Scientist: The target is FdhD, a formate dehydrogenase accessory sulfurtransferase from Vibrionaceae: TFKLIGFINQHQLSGGAVLVTSRASFEMVQKVASAGVEILFAISSATKMAVDLAERLNVTLVGHCRHGRADAYSHSERIVGML

The starting nanobody, numbered sequentially, is: QVQLVESGGGLVQAGDSLRLSCAASGRTDSNYFMGWFRQALGKEREFVAVIHWTEPIIYYTDSVKGRFTISRDNAKNTVYLQMNSLKPEDTAVYYCARSSAFYVGRPGADKFVDYWGQGTQVTVSS

A model of the two together, with the target as the first chain:
């Protein structure tokens, strides 16, 4: 769990990011990874299958955003300044 | 249906500041992104900034970081773009956008936008 204090505004996002209001699904992670995107930010949540795939495909998967906090489900090293 | 109305554009000199506003109407939920794109004459529309309506999730394109600030006033259903230290290369039509998804840091981000405003012209003279 980490605080959302404007952290996505990071110059390290060379592959870009996708931000979605929905739950992260297996298919969404697959599409994001195939497009070369480094971070998938799913406001709601992520399925276990999506998390497992994101780990395998080197995608940082963030979700469960509430009250200014979020969870990093995979590859949290891309979240610079994580508190 | 969502309607987005931009305002605050104009002609300014390099180094000046300008604040754009985008008033939204017609929606009742709060789980969406609002943002700004811009399109210079003869160029593709490009992403500028995005903010989530309730969570403090903000992202900027590299060329505006440190100069532009996106913010929101939930009570007024309005998102703002404060543009400081304006340069001639910031000259463009600025579009307000609302979407359930934003594709940032890559070309083609405008293809995922659900609702667009009419645009407001910003011209920065040297």

Colleague: All structures and binding outcomes here are computed, not measured.

Scientist: Do the binder swaps E55Q, I57R and S100N improve binding? In CDR2, E55 packs against target C65 and R66 and hydrogen-bonds to the H67 and G68 backbone, while I57 touches target L4, F41 and C65. In CDR3, S100 hydrogen-bonds to target T21.

Colleague: No, predicted binding is far worse, with no reliable pose. Arginine may suit that hydrophobic patch poorly. The start remains the template, the best design so far, on which each new one is built.

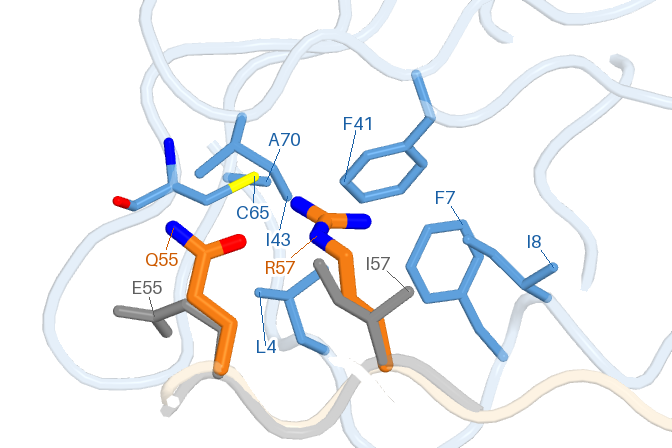
I57R and E55Q overlaid on the earlier pose near target L4, F41 and C65, with old side chains gray, new ones orange and target residues blue. These views use one predicted model apiece and draw its polar contacts as dashes; the discussion ignores those that don't recur across predictions.

Scientist: Would Y32R with F33L, in CDR1, improve on the template? Y32 grazes target T21, and F33 rests on target L19, V20, T21 and I43.

Colleague: No, a large predicted setback, with no dependable placement. Leucine may cover that surface less well than the ring.

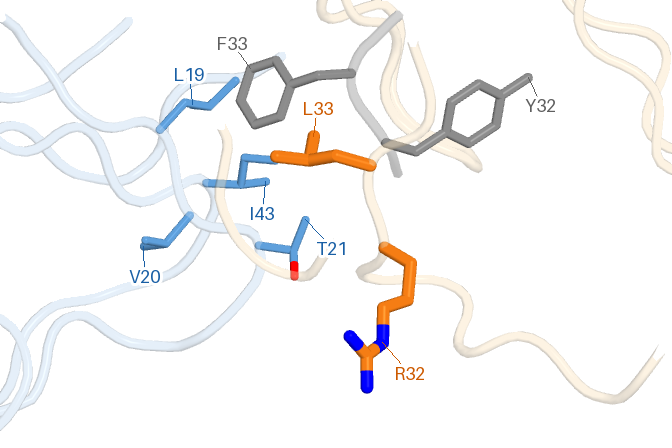
F33L and Y32R beside target L19, V20, T21 and I43.

Scientist: If built, would Y59V with Y103P beat the template? Y59 in CDR2 touches target L13, and Y103 in CDR3 touches target V18 and V37.

Colleague: Probably not; it is expected to fall short, and its pose is uncertain. Two rings go, and proline could distort the stretch that pairs with the target's strand.

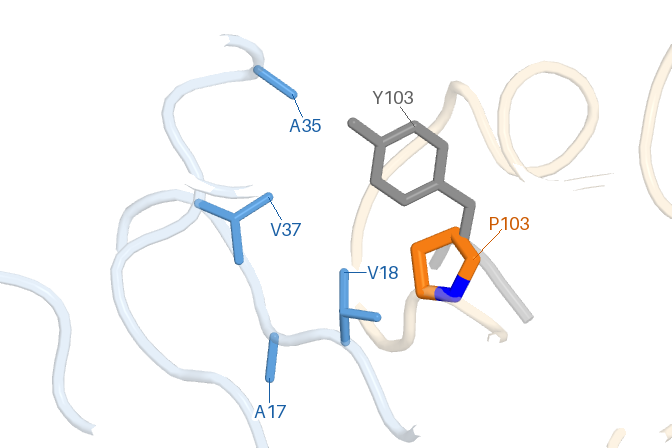
Y103P near target V18 and V37.

Scientist: Do P56N, I57V and V104N reduce affinity? P56 touches target L4 and G68, and I57 the L4 patch. V104 packs against target A17 and L19, pairing backbones with A17.

Colleague: No, predicted affinity is about unchanged, so the template stays. The pose shifts: N56 has no lasting contact, V57 meets target I5, and N104 keeps the A17 pairing while hydrogen-bonding to the target's I8 backbone. Gains may offset losses.

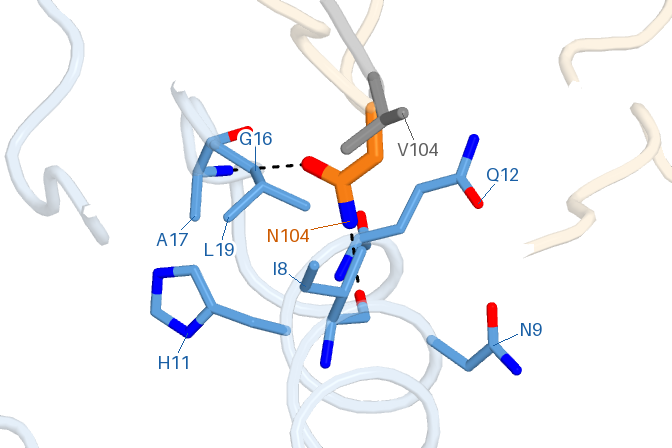
V104N among target I8, G16 and A17.

Scientist: Is I57W with A101L an upgrade or a downgrade? I57 sits on the target's L4 patch, and A101 in CDR3 on target V20.

Colleague: A predicted downgrade, without a trustworthy pose. Tryptophan may be too bulky there, though leucine could share the blame.

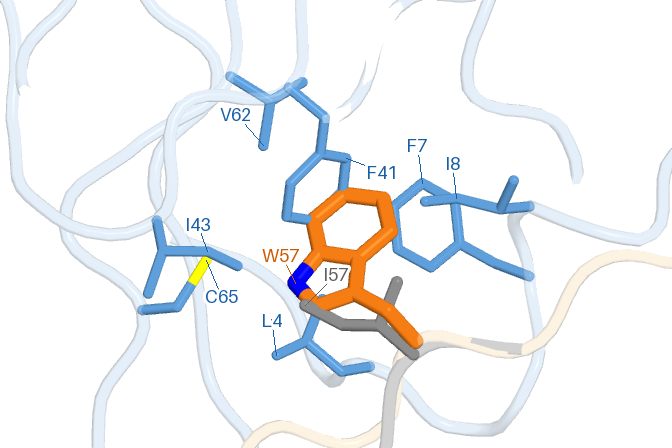
I57W overlaid on the earlier pose near target L4, F41 and C65.

Scientist: Is complex formation favoured by E55W with Y59M? E55 contacts the target from C65 to G68, and Y59 touches target L13.

Colleague: Disfavoured, by prediction, and no clear pose emerges. Tryptophan cannot accept hydrogen bonds as glutamate does, which might contribute.

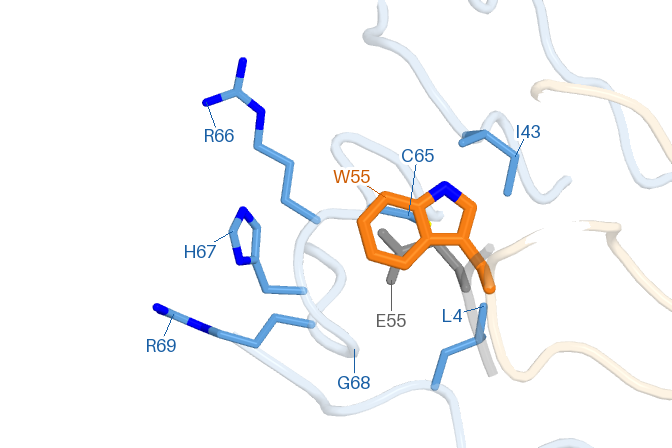
E55W beside target C65, R66, H67 and G68.

Scientist: Does N31S with F33L make it bind better? N31 touches target T21, and F33 spans target L19 to T21 and I43.

Colleague: No, modelled binding falls sharply, and the placement is unreliable. F33L recurs with a different partner, which casts suspicion on it.

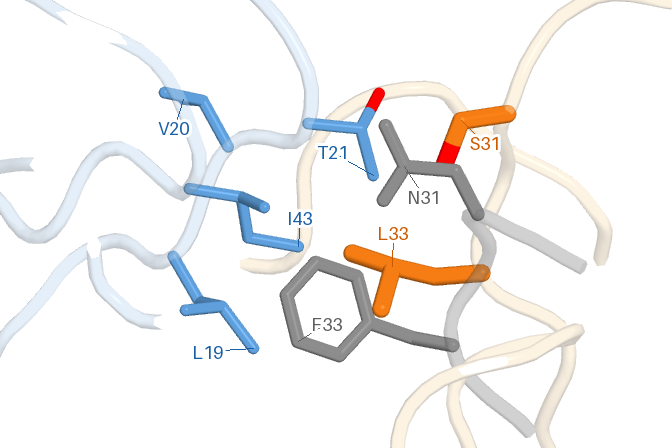
F33L and N31S near target L19, T21 and I43.

Scientist: Would F33L with H52Q be an improvement? Both F33 and H52, in CDR2, lean on target I43.

Colleague: No, another large predicted setback with no convincing pose. The starting arrangement probably needs F33's ring, although F33L never appears alone.

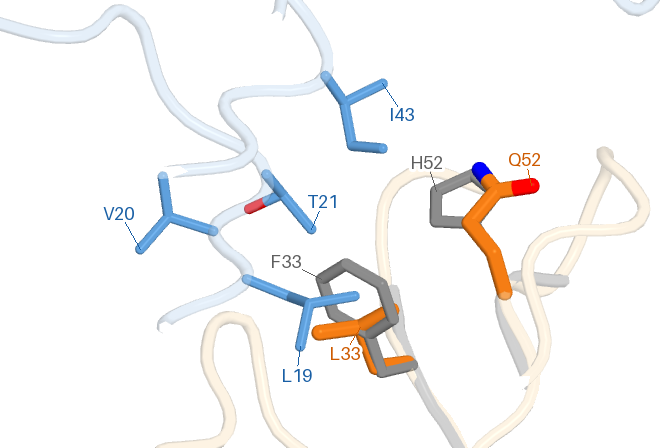
F33L and H52Q overlaid on the earlier pose near target T21 and I43.

Scientist: Would I58P, V104F and K111A together beat the template? I58 brushes target I8, V104 touches target A17 and L19, and K111 has no stable contact.

Colleague: Probably not; they come out even in the prediction, and the template stays. In a shifted pose, F104 reaches target I5, I8 and L19, while F33 and H52 leave target I43. Like asparagine, phenylalanine keeps the A17 pairing, so position 104's backbone may matter more than its side chain.

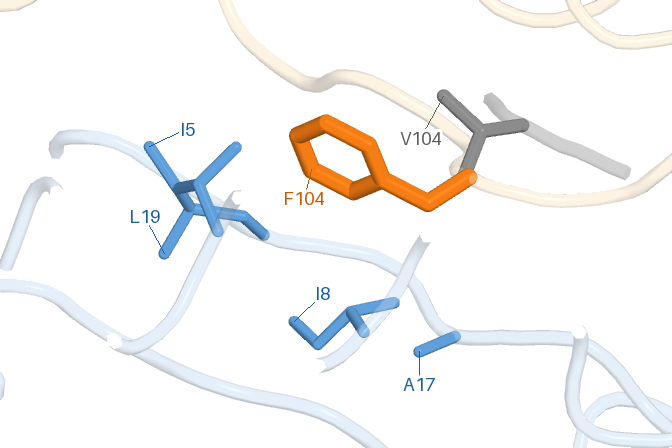
V104F among target I5, I8, A17 and L19.

Scientist: Do A101Y, F102L and D110E, all in CDR3, reduce affinity? A101 touches target V20, F102 pairs backbones with target L19, and D110 makes no steady contact.

Colleague: No, they raise predicted affinity greatly, making this the template. Y101 spreads across target V18, V20, M28 and K31. L102 keeps the pairing and packs against target I5 and L19, while E110 stays free. The pose shifts, with N31 and H52 hydrogen-bonding to target T21 and F33 keeping only T21. Fuller hydrophobic packing probably helps, but no swap is isolated.

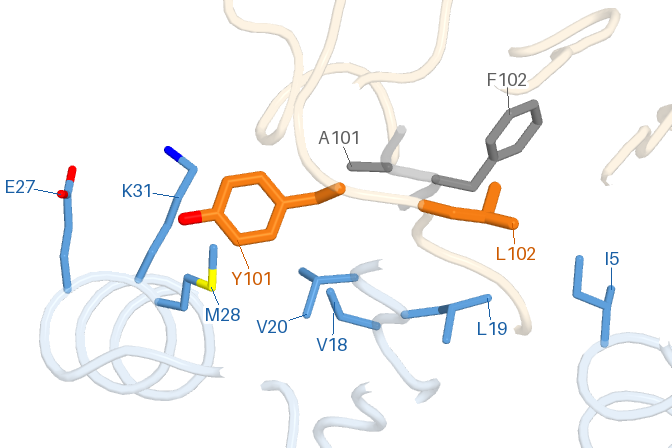
A101Y and F102L with target I5, V18, L19, V20, M28 and K31.

Scientist: Is P107R with G108A an upgrade or a downgrade? Neither CDR3 residue holds a contact with the target.

Colleague: A predicted upgrade, and both swaps join the template. R107 only grazes target S14, and A108 target A35, which explains little. The loop may settle differently: Y103 gains a hydrogen bond to the target's G15 backbone, and K111's backbone gains one to target K31.

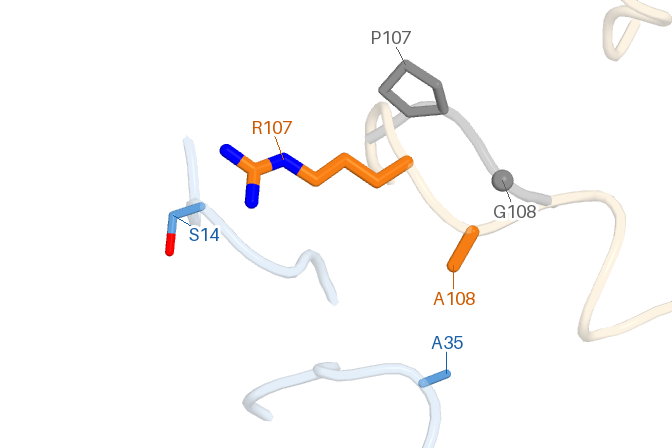
P107R and G108A near target S14 and A35.

Scientist: Is the complex favoured by reverting with L102F and R107P? L102 packs against target I5 and L19, and R107 skims target S14.

Colleague: Strongly disfavoured in the prediction. F102 keeps the backbone pairing and target I5 but loses the L19 packing, and Y103 loses its G15 bond. Since P107 sits comfortably in the previous template, leucine's fit likely matters.

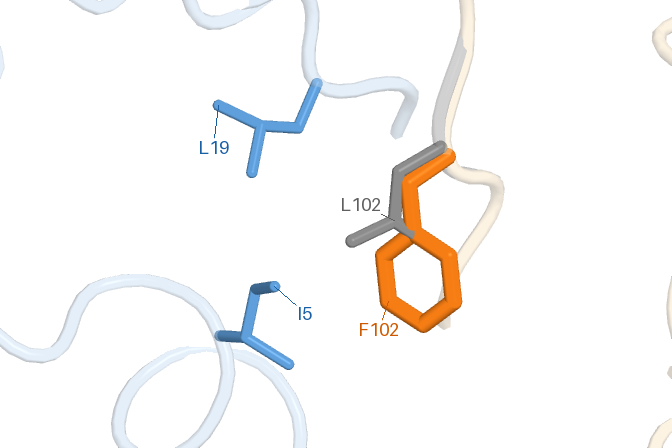
L102F beside target I5 and L19.

Scientist: Does N31H with Y101K improve binding? N31 hydrogen-bonds to target T21 and touches S22, while Y101 covers target V18, V20, M28 and K31.

Colleague: No, predicted binding is worse. H31 keeps the hydrogen bond, but K101 loses target M28 and brings a positive charge close to target K31, probably causing repulsion.

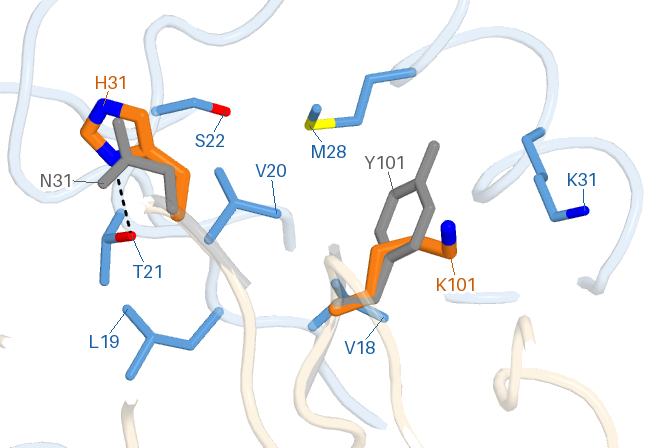
Y101K and N31H near target T21, M28 and K31.

Scientist: Would N31D, F33P and L102I improve on the template? N31 and F33 meet target T21, and L102 bridges target I5 and L19.

Colleague: No, a large predicted setback. D31 and P33 disengage, H52 loses its bond to target T21, and I102 holds target L19 but not I5. Both sites probably weaken.

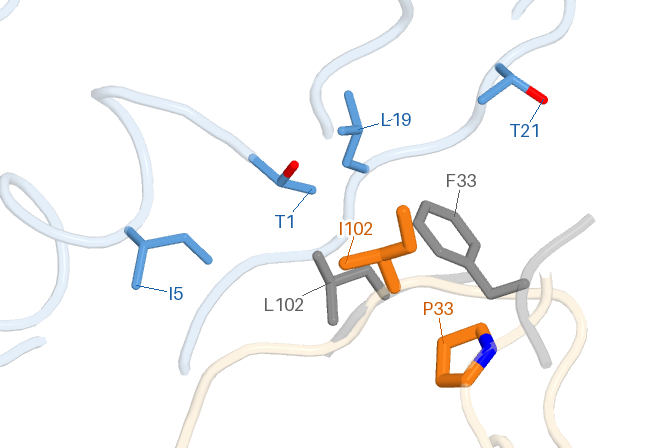
L102I and F33P near target I5, L19 and T21.

Scientist: If built, would F33Y with L102A come out ahead? F33 rests on target T21, and L102 on target I5 and L19.

Colleague: Probably not; it is expected to fall far short. Y33 still touches T21, but A102 retains only the backbone pairing, apparently too small to fill leucine's place.

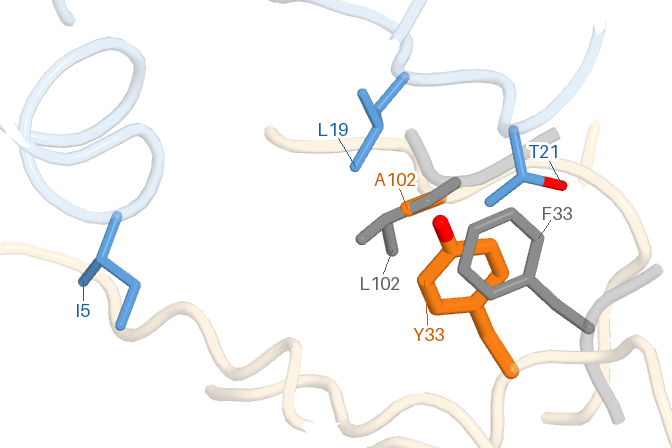
L102A and F33Y near target I5, L19 and T21.

Scientist: Do Y59I and F112Y reduce affinity? Y59 now touches target I5 and hydrogen-bonds to N9. F112 in CDR3 nestles among target V18, K31, V32, A35 and V37.

Colleague: Yes, predicted affinity drops steeply. I59 touches target T1 and I5 but cannot make the N9 bond, and Y112 merely brushes target A35. The mostly hydrophobic site may not accommodate a hydroxyl.

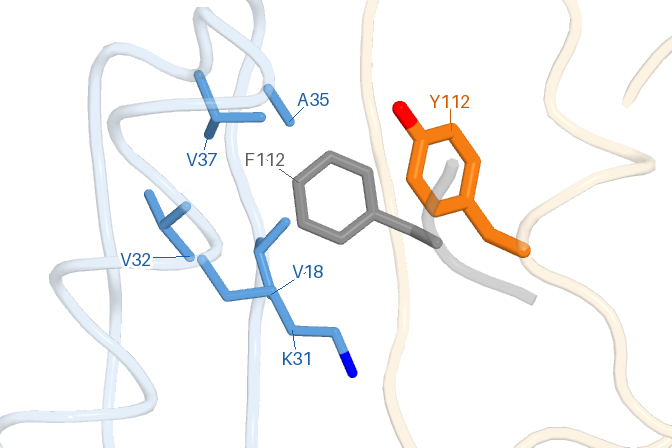
F112Y near target V18, K31, V32, A35 and V37.

Scientist: Are E55D, Y103L and F112R an upgrade or a downgrade? E55 now touches target T21. Y103 bonds to target G15 and packs against G16, V18 and V37, and F112 occupies the neighbouring site.

Colleague: A large predicted downgrade, with no credible pose. Two rings leave the hydrophobic surface, and arginine could be repelled by target K31.

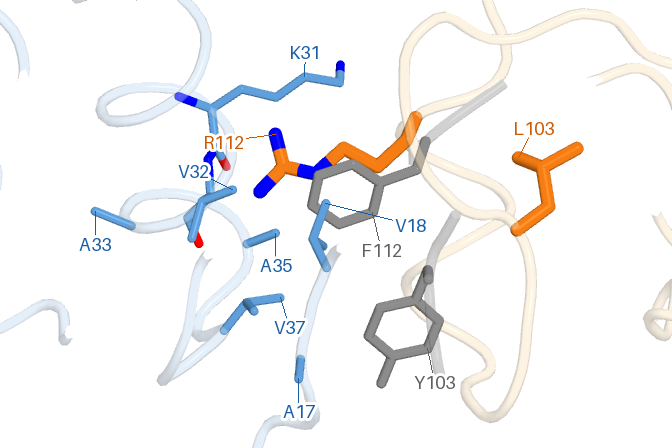
F112R and Y103L overlaid on the earlier pose near target V18, K31 and V37.

Scientist: Is complex formation favoured by I58F with F112Y? I58 has no lasting contact, and F112 sits between target V18 and the K31 helix.

Colleague: Strongly disfavoured, the prediction says. F58 reaches target T1, but Y112 keeps only target V18. Both designs carrying F112Y lose most of that packing, suggesting the hydroxyl is the problem.

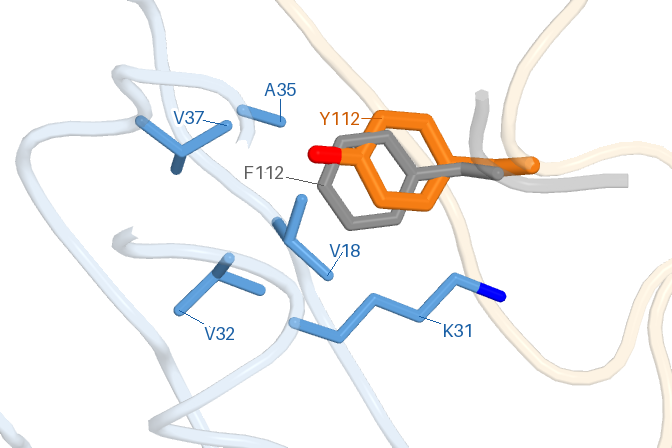
F112Y beside target V18, K31, V32, A35 and V37.

Scientist: Which design is best overall, and what does this target want?

Colleague: The template carrying A101Y, F102L, P107R, G108A and D110E is predicted to bind far better than the start, with moderate confidence in its interface: QVQLVESGGGLVQAGDSLRLSCAASGRTDSNYFMGWFRQALGKEREFVAVIHWTEPIIYYTDSVKGRFTISRDNAKNTVYLQMNSLKPEDTAVYYCARSSYLYVGRRAAEKFVDYWGQGTQVTVSS

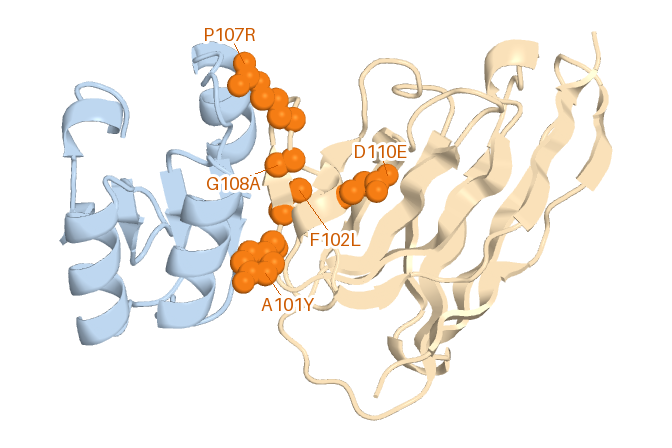
The final complex, with the target pale blue, the binder pale orange and the changed side chains as orange spheres.

Colleague: The predictions favour a CDR3 that pairs with the target's strand, through the backbones of binder 102 and 104 to target L19 and A17. Around that, they favour tyrosine at 101 reaching target M28, leucine at 102 bridging target I5 and L19, tyrosine at 103 over target V18 and V37, and phenylalanine at 112 against the K31 helix. Binder N31, F33 and H52 gather around target T21, and Y59 supplies a hydrogen bond to target N9.

Position 104 looks tolerant, at least in the starting design. The predictions argue against positive charge at 101 or 112, a hydroxyl at 112, phenylalanine, isoleucine or alanine at 102, and losing the ring at 33 or 103. Because the swaps always come in groups, each preference remains an inference.